The site on this EfeO-type cupredoxin-like domain-containing protein, from a Candidatus Bathyarchaeota archaeon, posed a problem of mixed chemistry. Its strands and loops presented aromatic rings and valines alongside polar side chains and exposed backbone, so a binder had to cover nonpolar surface while replacing the hydrogen bonds that polar groups would otherwise make with water.

Target sequence: MSTLGSRKAMLTCRTLGIIASALLVTSVSAAYYSHALPVYNISSVNIPEPCKRSQDSILVIQDGSGFNGSSTHGAPSNPWPKVHVHKGDTVNIIVCNVDKVQAHGFAINHYFDRGTALGPGQMYRLSFIAKDPGSFVIYCVVFCSAHNFMVAELIVT

Starting design, an 86-residue minibinder: MEELERELLRLAERYIAIKRSGRDDPAEIARIKREIGEVFDRRPLGVVITSPAKRALIALLSMIRGGFELEHIEAQRERYLALAAQ

All structures were computational predictions, and all outcomes were calculated at the modelled interface rather than measured. Each candidate was compared with the working design, the best design up to that point.

The first candidate carried F68W, in a binder loop where F68 lay against target S135, F136, V137 and E153. Due to this mutation, the predicted interaction was severely undermined, and F68 was retained. The tryptophan hydrogen-bonded to S135 and still met V137 and E153, but contact with F136 was lost, as was a hydrogen bond from the backbone of binder R65 to target W80. The larger indole probably fitted this strand surface less well than a phenyl ring.

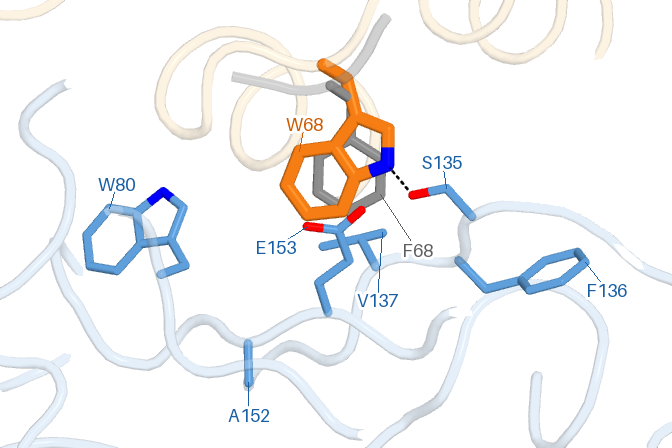
F68W, with the old side chain in gray, the new one in orange, and target residues including W80, S135, F136, V137 and E153 in blue. The close-ups each come from a single predicted structure, whose polar contacts are dashed; the text counts only contacts that most of the models share.

Q76E placed a charge in helix 4 of the binder, where Q76 hydrogen-bonded to target N109. The modelled interface was plausibly as stable as before, and the working design was unchanged. Glutamate kept the bond, presumably because it has the reach of glutamine and can also accept a hydrogen bond from an amide.

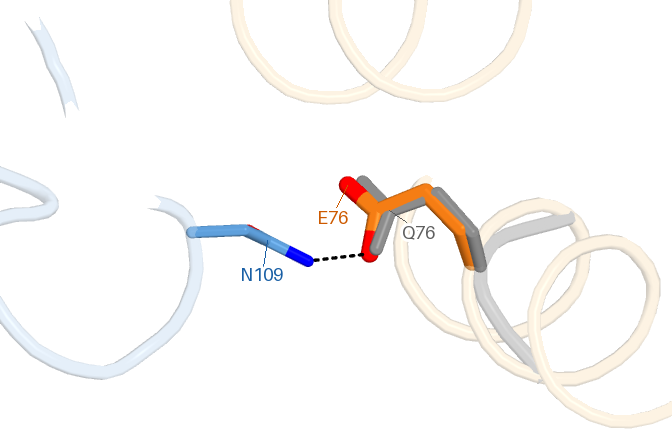
Q76E beside target N109, with the old binder superimposed on the new pose.

R43P replaced a binder loop arginine that rested on target F143. Following this mutation, the binder was predicted to hold the target about as tightly as the working design, which kept R43. Proline also rested on F143, suggesting that the contact depended on nonpolar atoms and did not need a positive charge.

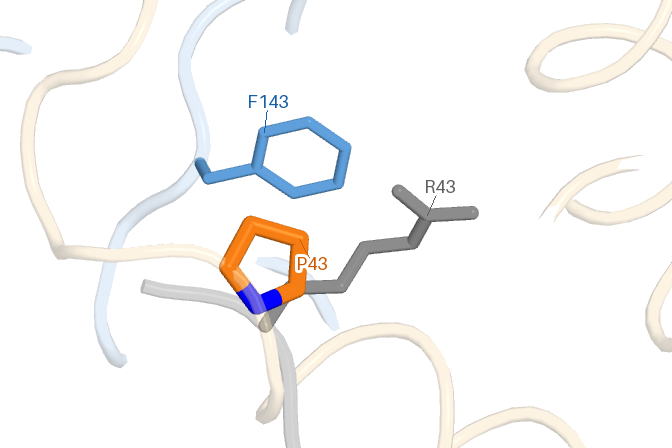
R43P beside target F143.

R31E reversed a charge in helix 2 of the binder, at a position with no persistent target contact. The candidate was classed as affinity-preserving in the prediction and was not carried forward. Glutamate likewise stayed clear of the target, which probably explained the tolerance.

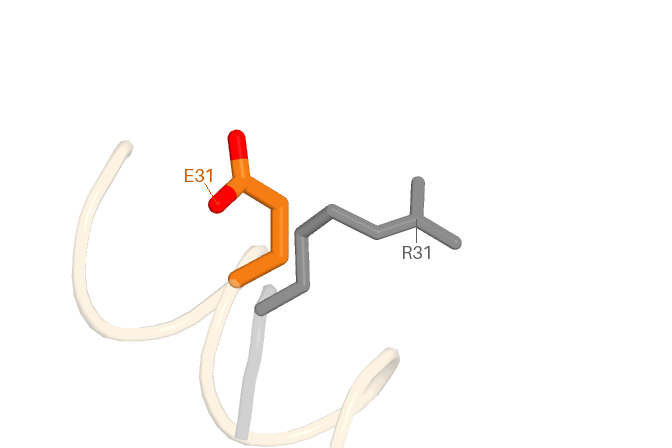
R31E, with no target residue near enough to be drawn.

I49G removed a binder loop side chain that lay against target V141 and F143, at a residue whose backbone hydrogen-bonded to that of V141. The computed outcome was a large loss of binding, and I49 was retained. The candidate could not be placed reliably on the target. Glycine probably both removed hydrophobic cover and loosened the loop that supplied the backbone pairing.

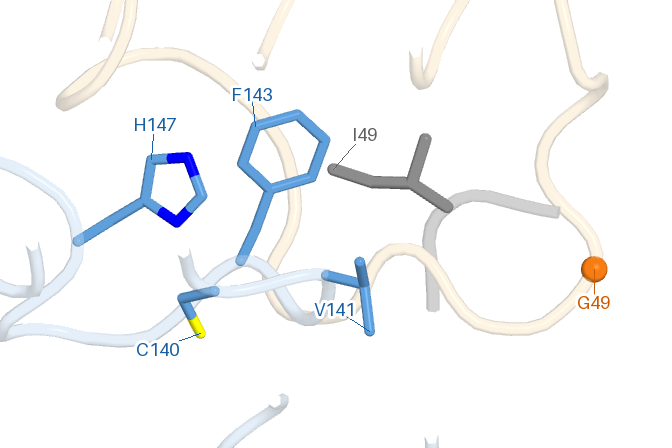
I49G superimposed on the earlier design's pose, with target C140, V141, F143 and H147.

A59M lengthened a side chain in helix 3 of the binder, where the alanine methyl group met target Y139. Predicted binding went down sharply, and the mutation was discarded. No dependable binding arrangement emerged, so new contacts could not be assigned. The helix likely approached Y139 too closely to accommodate methionine.

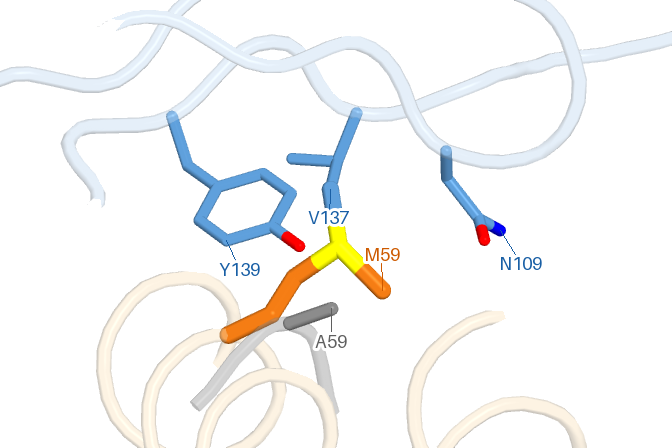
A59M with target N109, V137 and Y139.

F68K put a flexible, charged side chain in place of the binder ring that covered target S135, F136, V137 and E153. The mutation greatly undermined the modelled interaction, and F68 again stayed. No reliable pose was found, despite the possibility of pairing lysine with E153. Together with F68W, this suggested that the patch favored a nonpolar ring of about the size of phenylalanine.

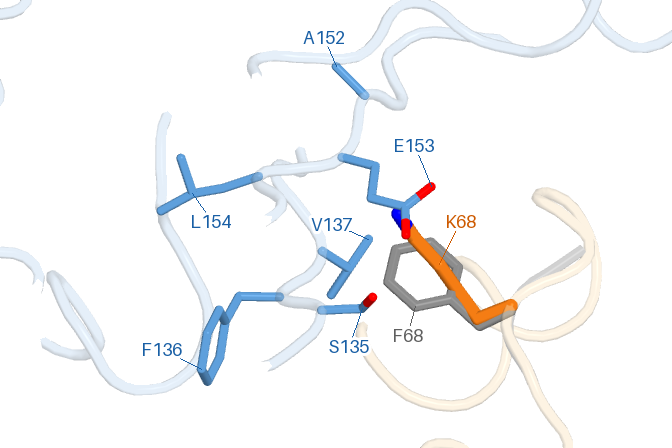
F68K superimposed on the earlier design's pose, with target residues including S135, F136, V137 and E153.

Q76N shortened the helix 4 amide that hydrogen-bonded to target N109. The predicted interface was plausibly less stable, so glutamine was kept. Asparagine still bonded to N109, and the contacts alone did not explain the decline. Since the equally long glutamate had substituted well for glutamine, the shorter reach may have strained the geometry.

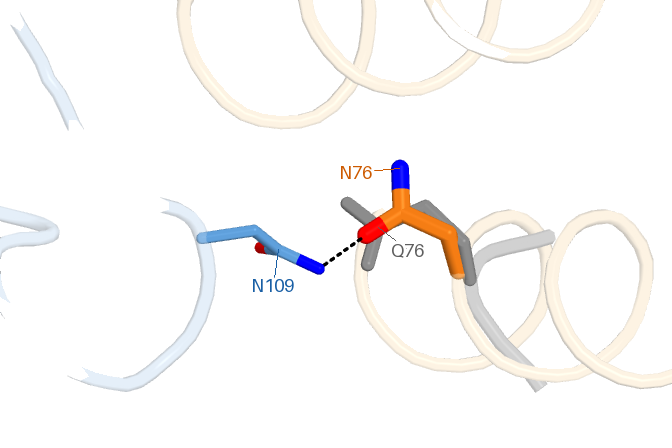
Q76N beside target N109.

D41E extended an acidic side chain in helix 2 of the binder that hydrogen-bonded to target N148. Following the change, the binder was expected to bind about as tightly as before, and D41 remained. Glutamate preserved the bond, suggesting that this polar contact allowed some latitude in length.

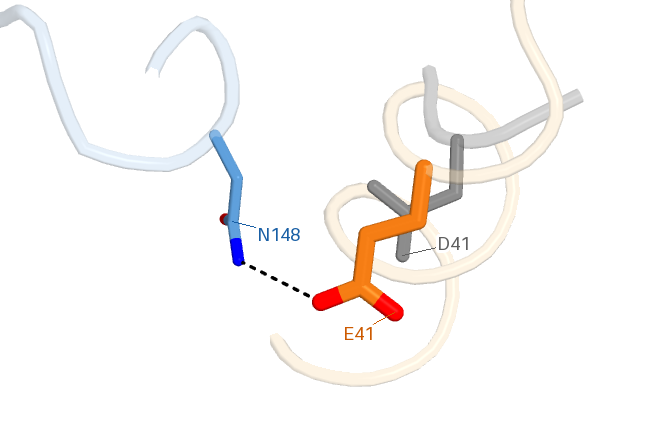
D41E beside target N148.

V48I enlarged a binder loop residue that only grazed target A117, V141 and V142. The candidate was predicted to be affinity-preserving and was not adopted. Isoleucine made firmer contact with A117, but the small addition of buried surface apparently contributed little.

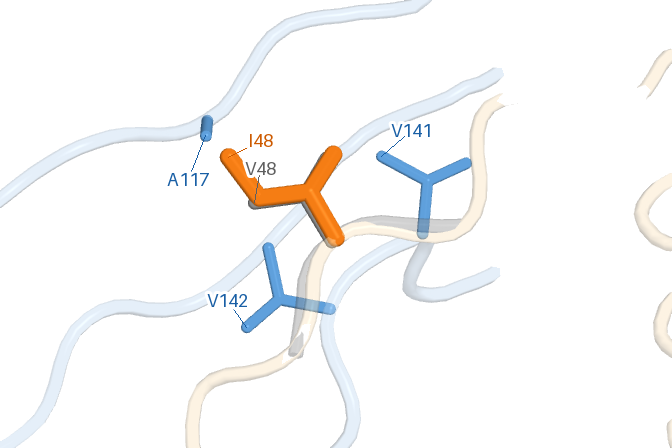
V48I with target A117, V141 and V142.

S62H introduced an imidazole into helix 3 of the binder, where serine scarcely reached target V137, Y139 and V151. The computed outcome was a gain in binding, and this candidate became the working design. Histidine fitted against target Y139, H147 and V151 and hydrogen-bonded to H147. Elsewhere, binder F40 gained contact with target F143, while the backbone of binder R65 lost its bond to target W80. The ring probably filled space that serine had left open, offering both a flat packing face and a polar nitrogen.

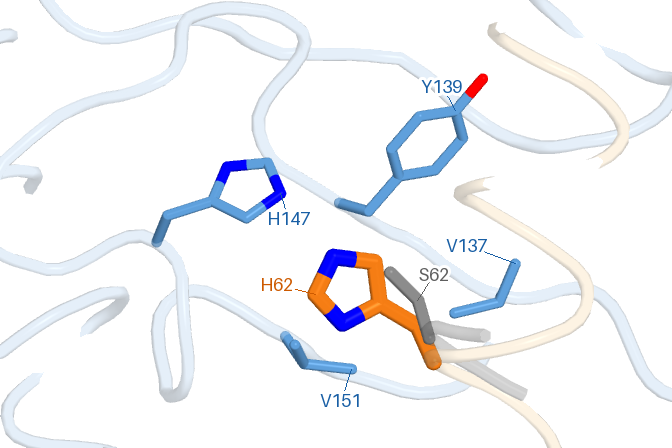
S62H with target V137, Y139, H147 and V151.

F40M replaced a ring in helix 2 of the binder that now contacted target F143, H147 and N148. Modelled binding went down, and F40 was retained. Methionine reached H147 and N148 but not F143, and a hydrogen bond between binder R79 and target N109 also disappeared. A broad, rigid ring probably spanned this target loop better than a flexible chain.

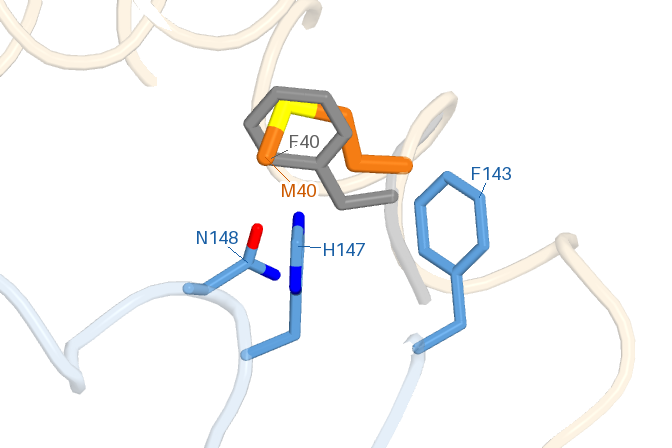
F40M with target F143, H147 and N148.

V47Q put a polar side chain on a binder loop residue that both leaned on target F143 and paired with it backbone to backbone. The predicted interaction was essentially undisturbed, and the working design kept valine. Glutamine maintained both contacts, consistent with a position that acted largely through its main chain.

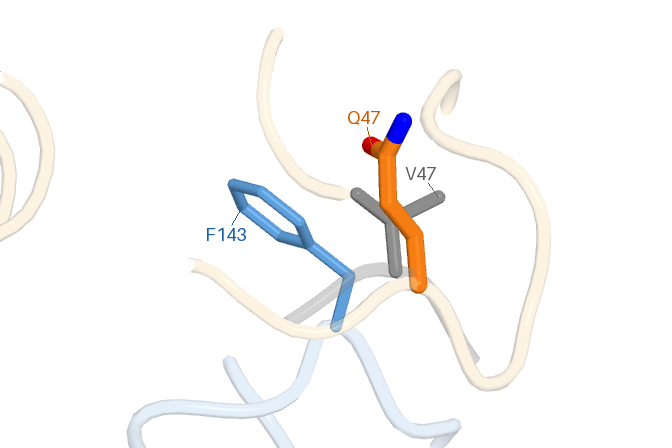
V47Q beside target F143.

H72V altered helix 4 of the binder, where histidine had lain against target S135 in the starting design but by now only brushed it. The modelled interface was plausibly more stable, and H72V joined S62H in the working design. Valine was similarly marginal to S135, while binder M63 gained contact with target N109. The local contacts did not explain the improvement, although the smaller residue may have let neighboring side chains settle closer to the target.

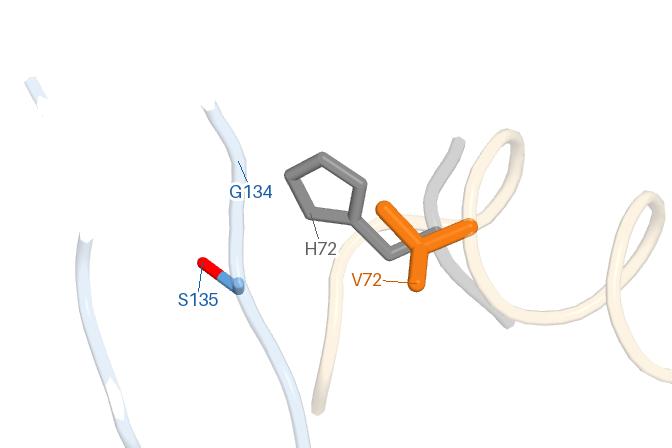
H72V with target G134 and S135.

R43Y placed an aromatic ring at the binder loop position where arginine rested on target F143. Following this mutation, the binder was predicted to bind more tightly, and Y43 was carried forward. Tyrosine also lay against F143, and binder R55 gained packing contact with target R114. Because arginine and proline had performed alike here, the advantage may have come from contact between aromatic rings.

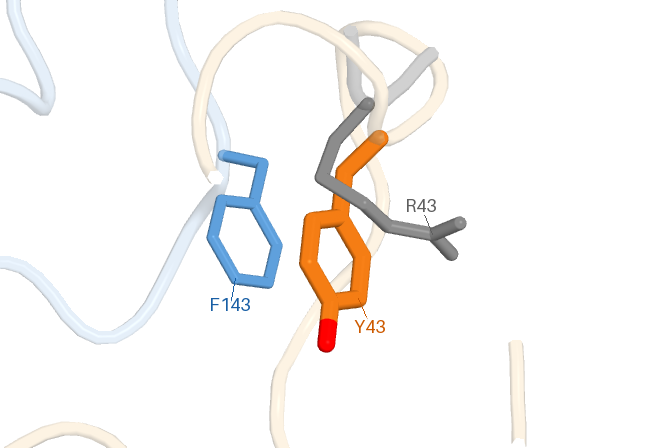
R43Y beside target F143.

P44F changed the adjacent binder loop residue, a proline in only glancing contact with target F143. The prediction marked the candidate as strongly affinity-lowering, and P44 stayed. Phenylalanine engaged F143 no better, while binder R55 exchanged its packing on target R114 for a hydrogen bond to that residue's backbone and contact with target V141. These shifts did not readily explain so large a loss. Proline may have held the loop in a shape suited to binding.

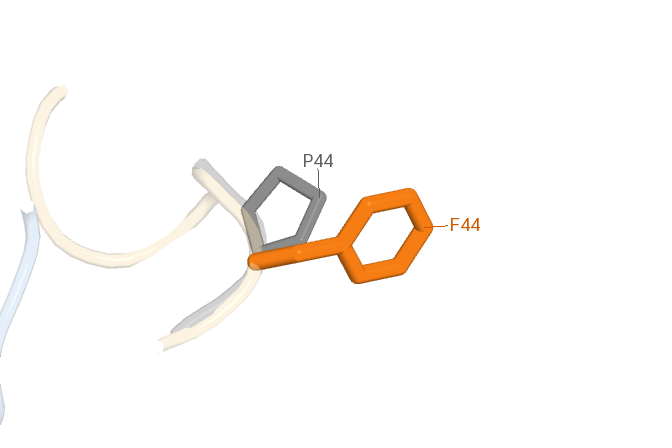
P44F, with no target residue close enough to appear.

Q76F substituted a nonpolar ring for the helix 4 glutamine that hydrogen-bonded to target N109. The predicted outcome was a large loss of binding, and the mutation was rejected. Phenylalanine pressed against N109 without a hydrogen bond. Binder R55 gained a bond to the backbone of target R114, but lost its packing there and the bond from its own backbone to target Y139. Covering the N109 amide without a polar partner was probably costly, in keeping with the milder results for glutamate and asparagine.

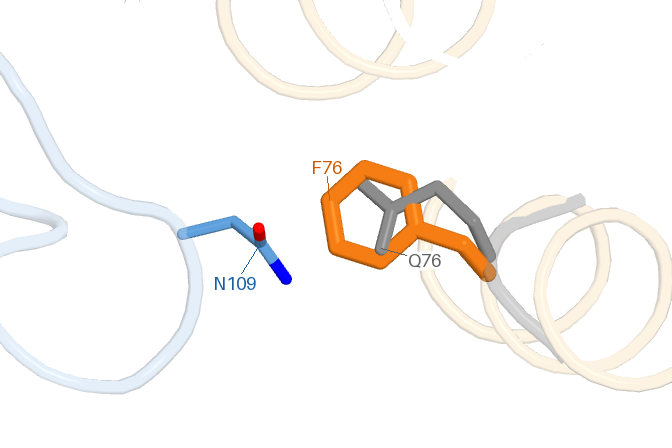
Q76F beside target N109.

The best design overall combined S62H, H72V and R43Y. Its predicted binding was far better than that of the starting design, and its interface was modelled with confidence.

Final sequence: MEELERELLRLAERYIAIKRSGRDDPAEIARIKREIGEVFDRYPLGVVITSPAKRALIALLHMIRGGFELEVIEAQRERYLALAAQ

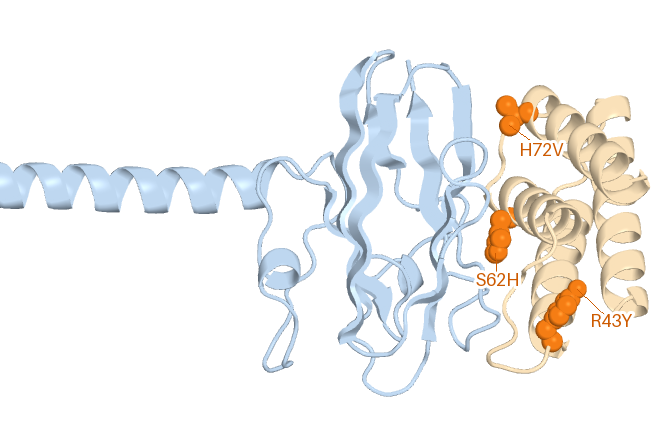
The final complex, with the target in pale blue, the binder in pale orange, and the side chains introduced by R43Y, S62H and H72V as orange spheres.

Taken together, the predictions favored a binder that paired with the target's V141–F143 loop through backbone hydrogen bonds, supplied by binder G46, V47 and I49, and surrounded target F143 with hydrophobic side chains. The preferred binder residues there were isoleucine at 49 and aromatic rings at 40 and 43, with proline retained at 44. Against target Y139, the models favored a small residue at binder position 59 and, at 62, a ring that could also hydrogen-bond to target H147. Phenylalanine at binder position 68 suited the strand surface around target F136, and valine was preferred to histidine at 72.

At the polar contacts, the predictions favored a hydrogen-bonding side chain of glutamine's length at binder position 76, facing target N109, and accepted either acid at 41, facing target N148. Binder positions 31, 47 and 48 tolerated the mutations tried. The models argued against added bulk at 59, a larger ring or lysine at 68, glycine at 49, methionine at 40, phenylalanine at 44, and a shortened or nonpolar side chain at 76.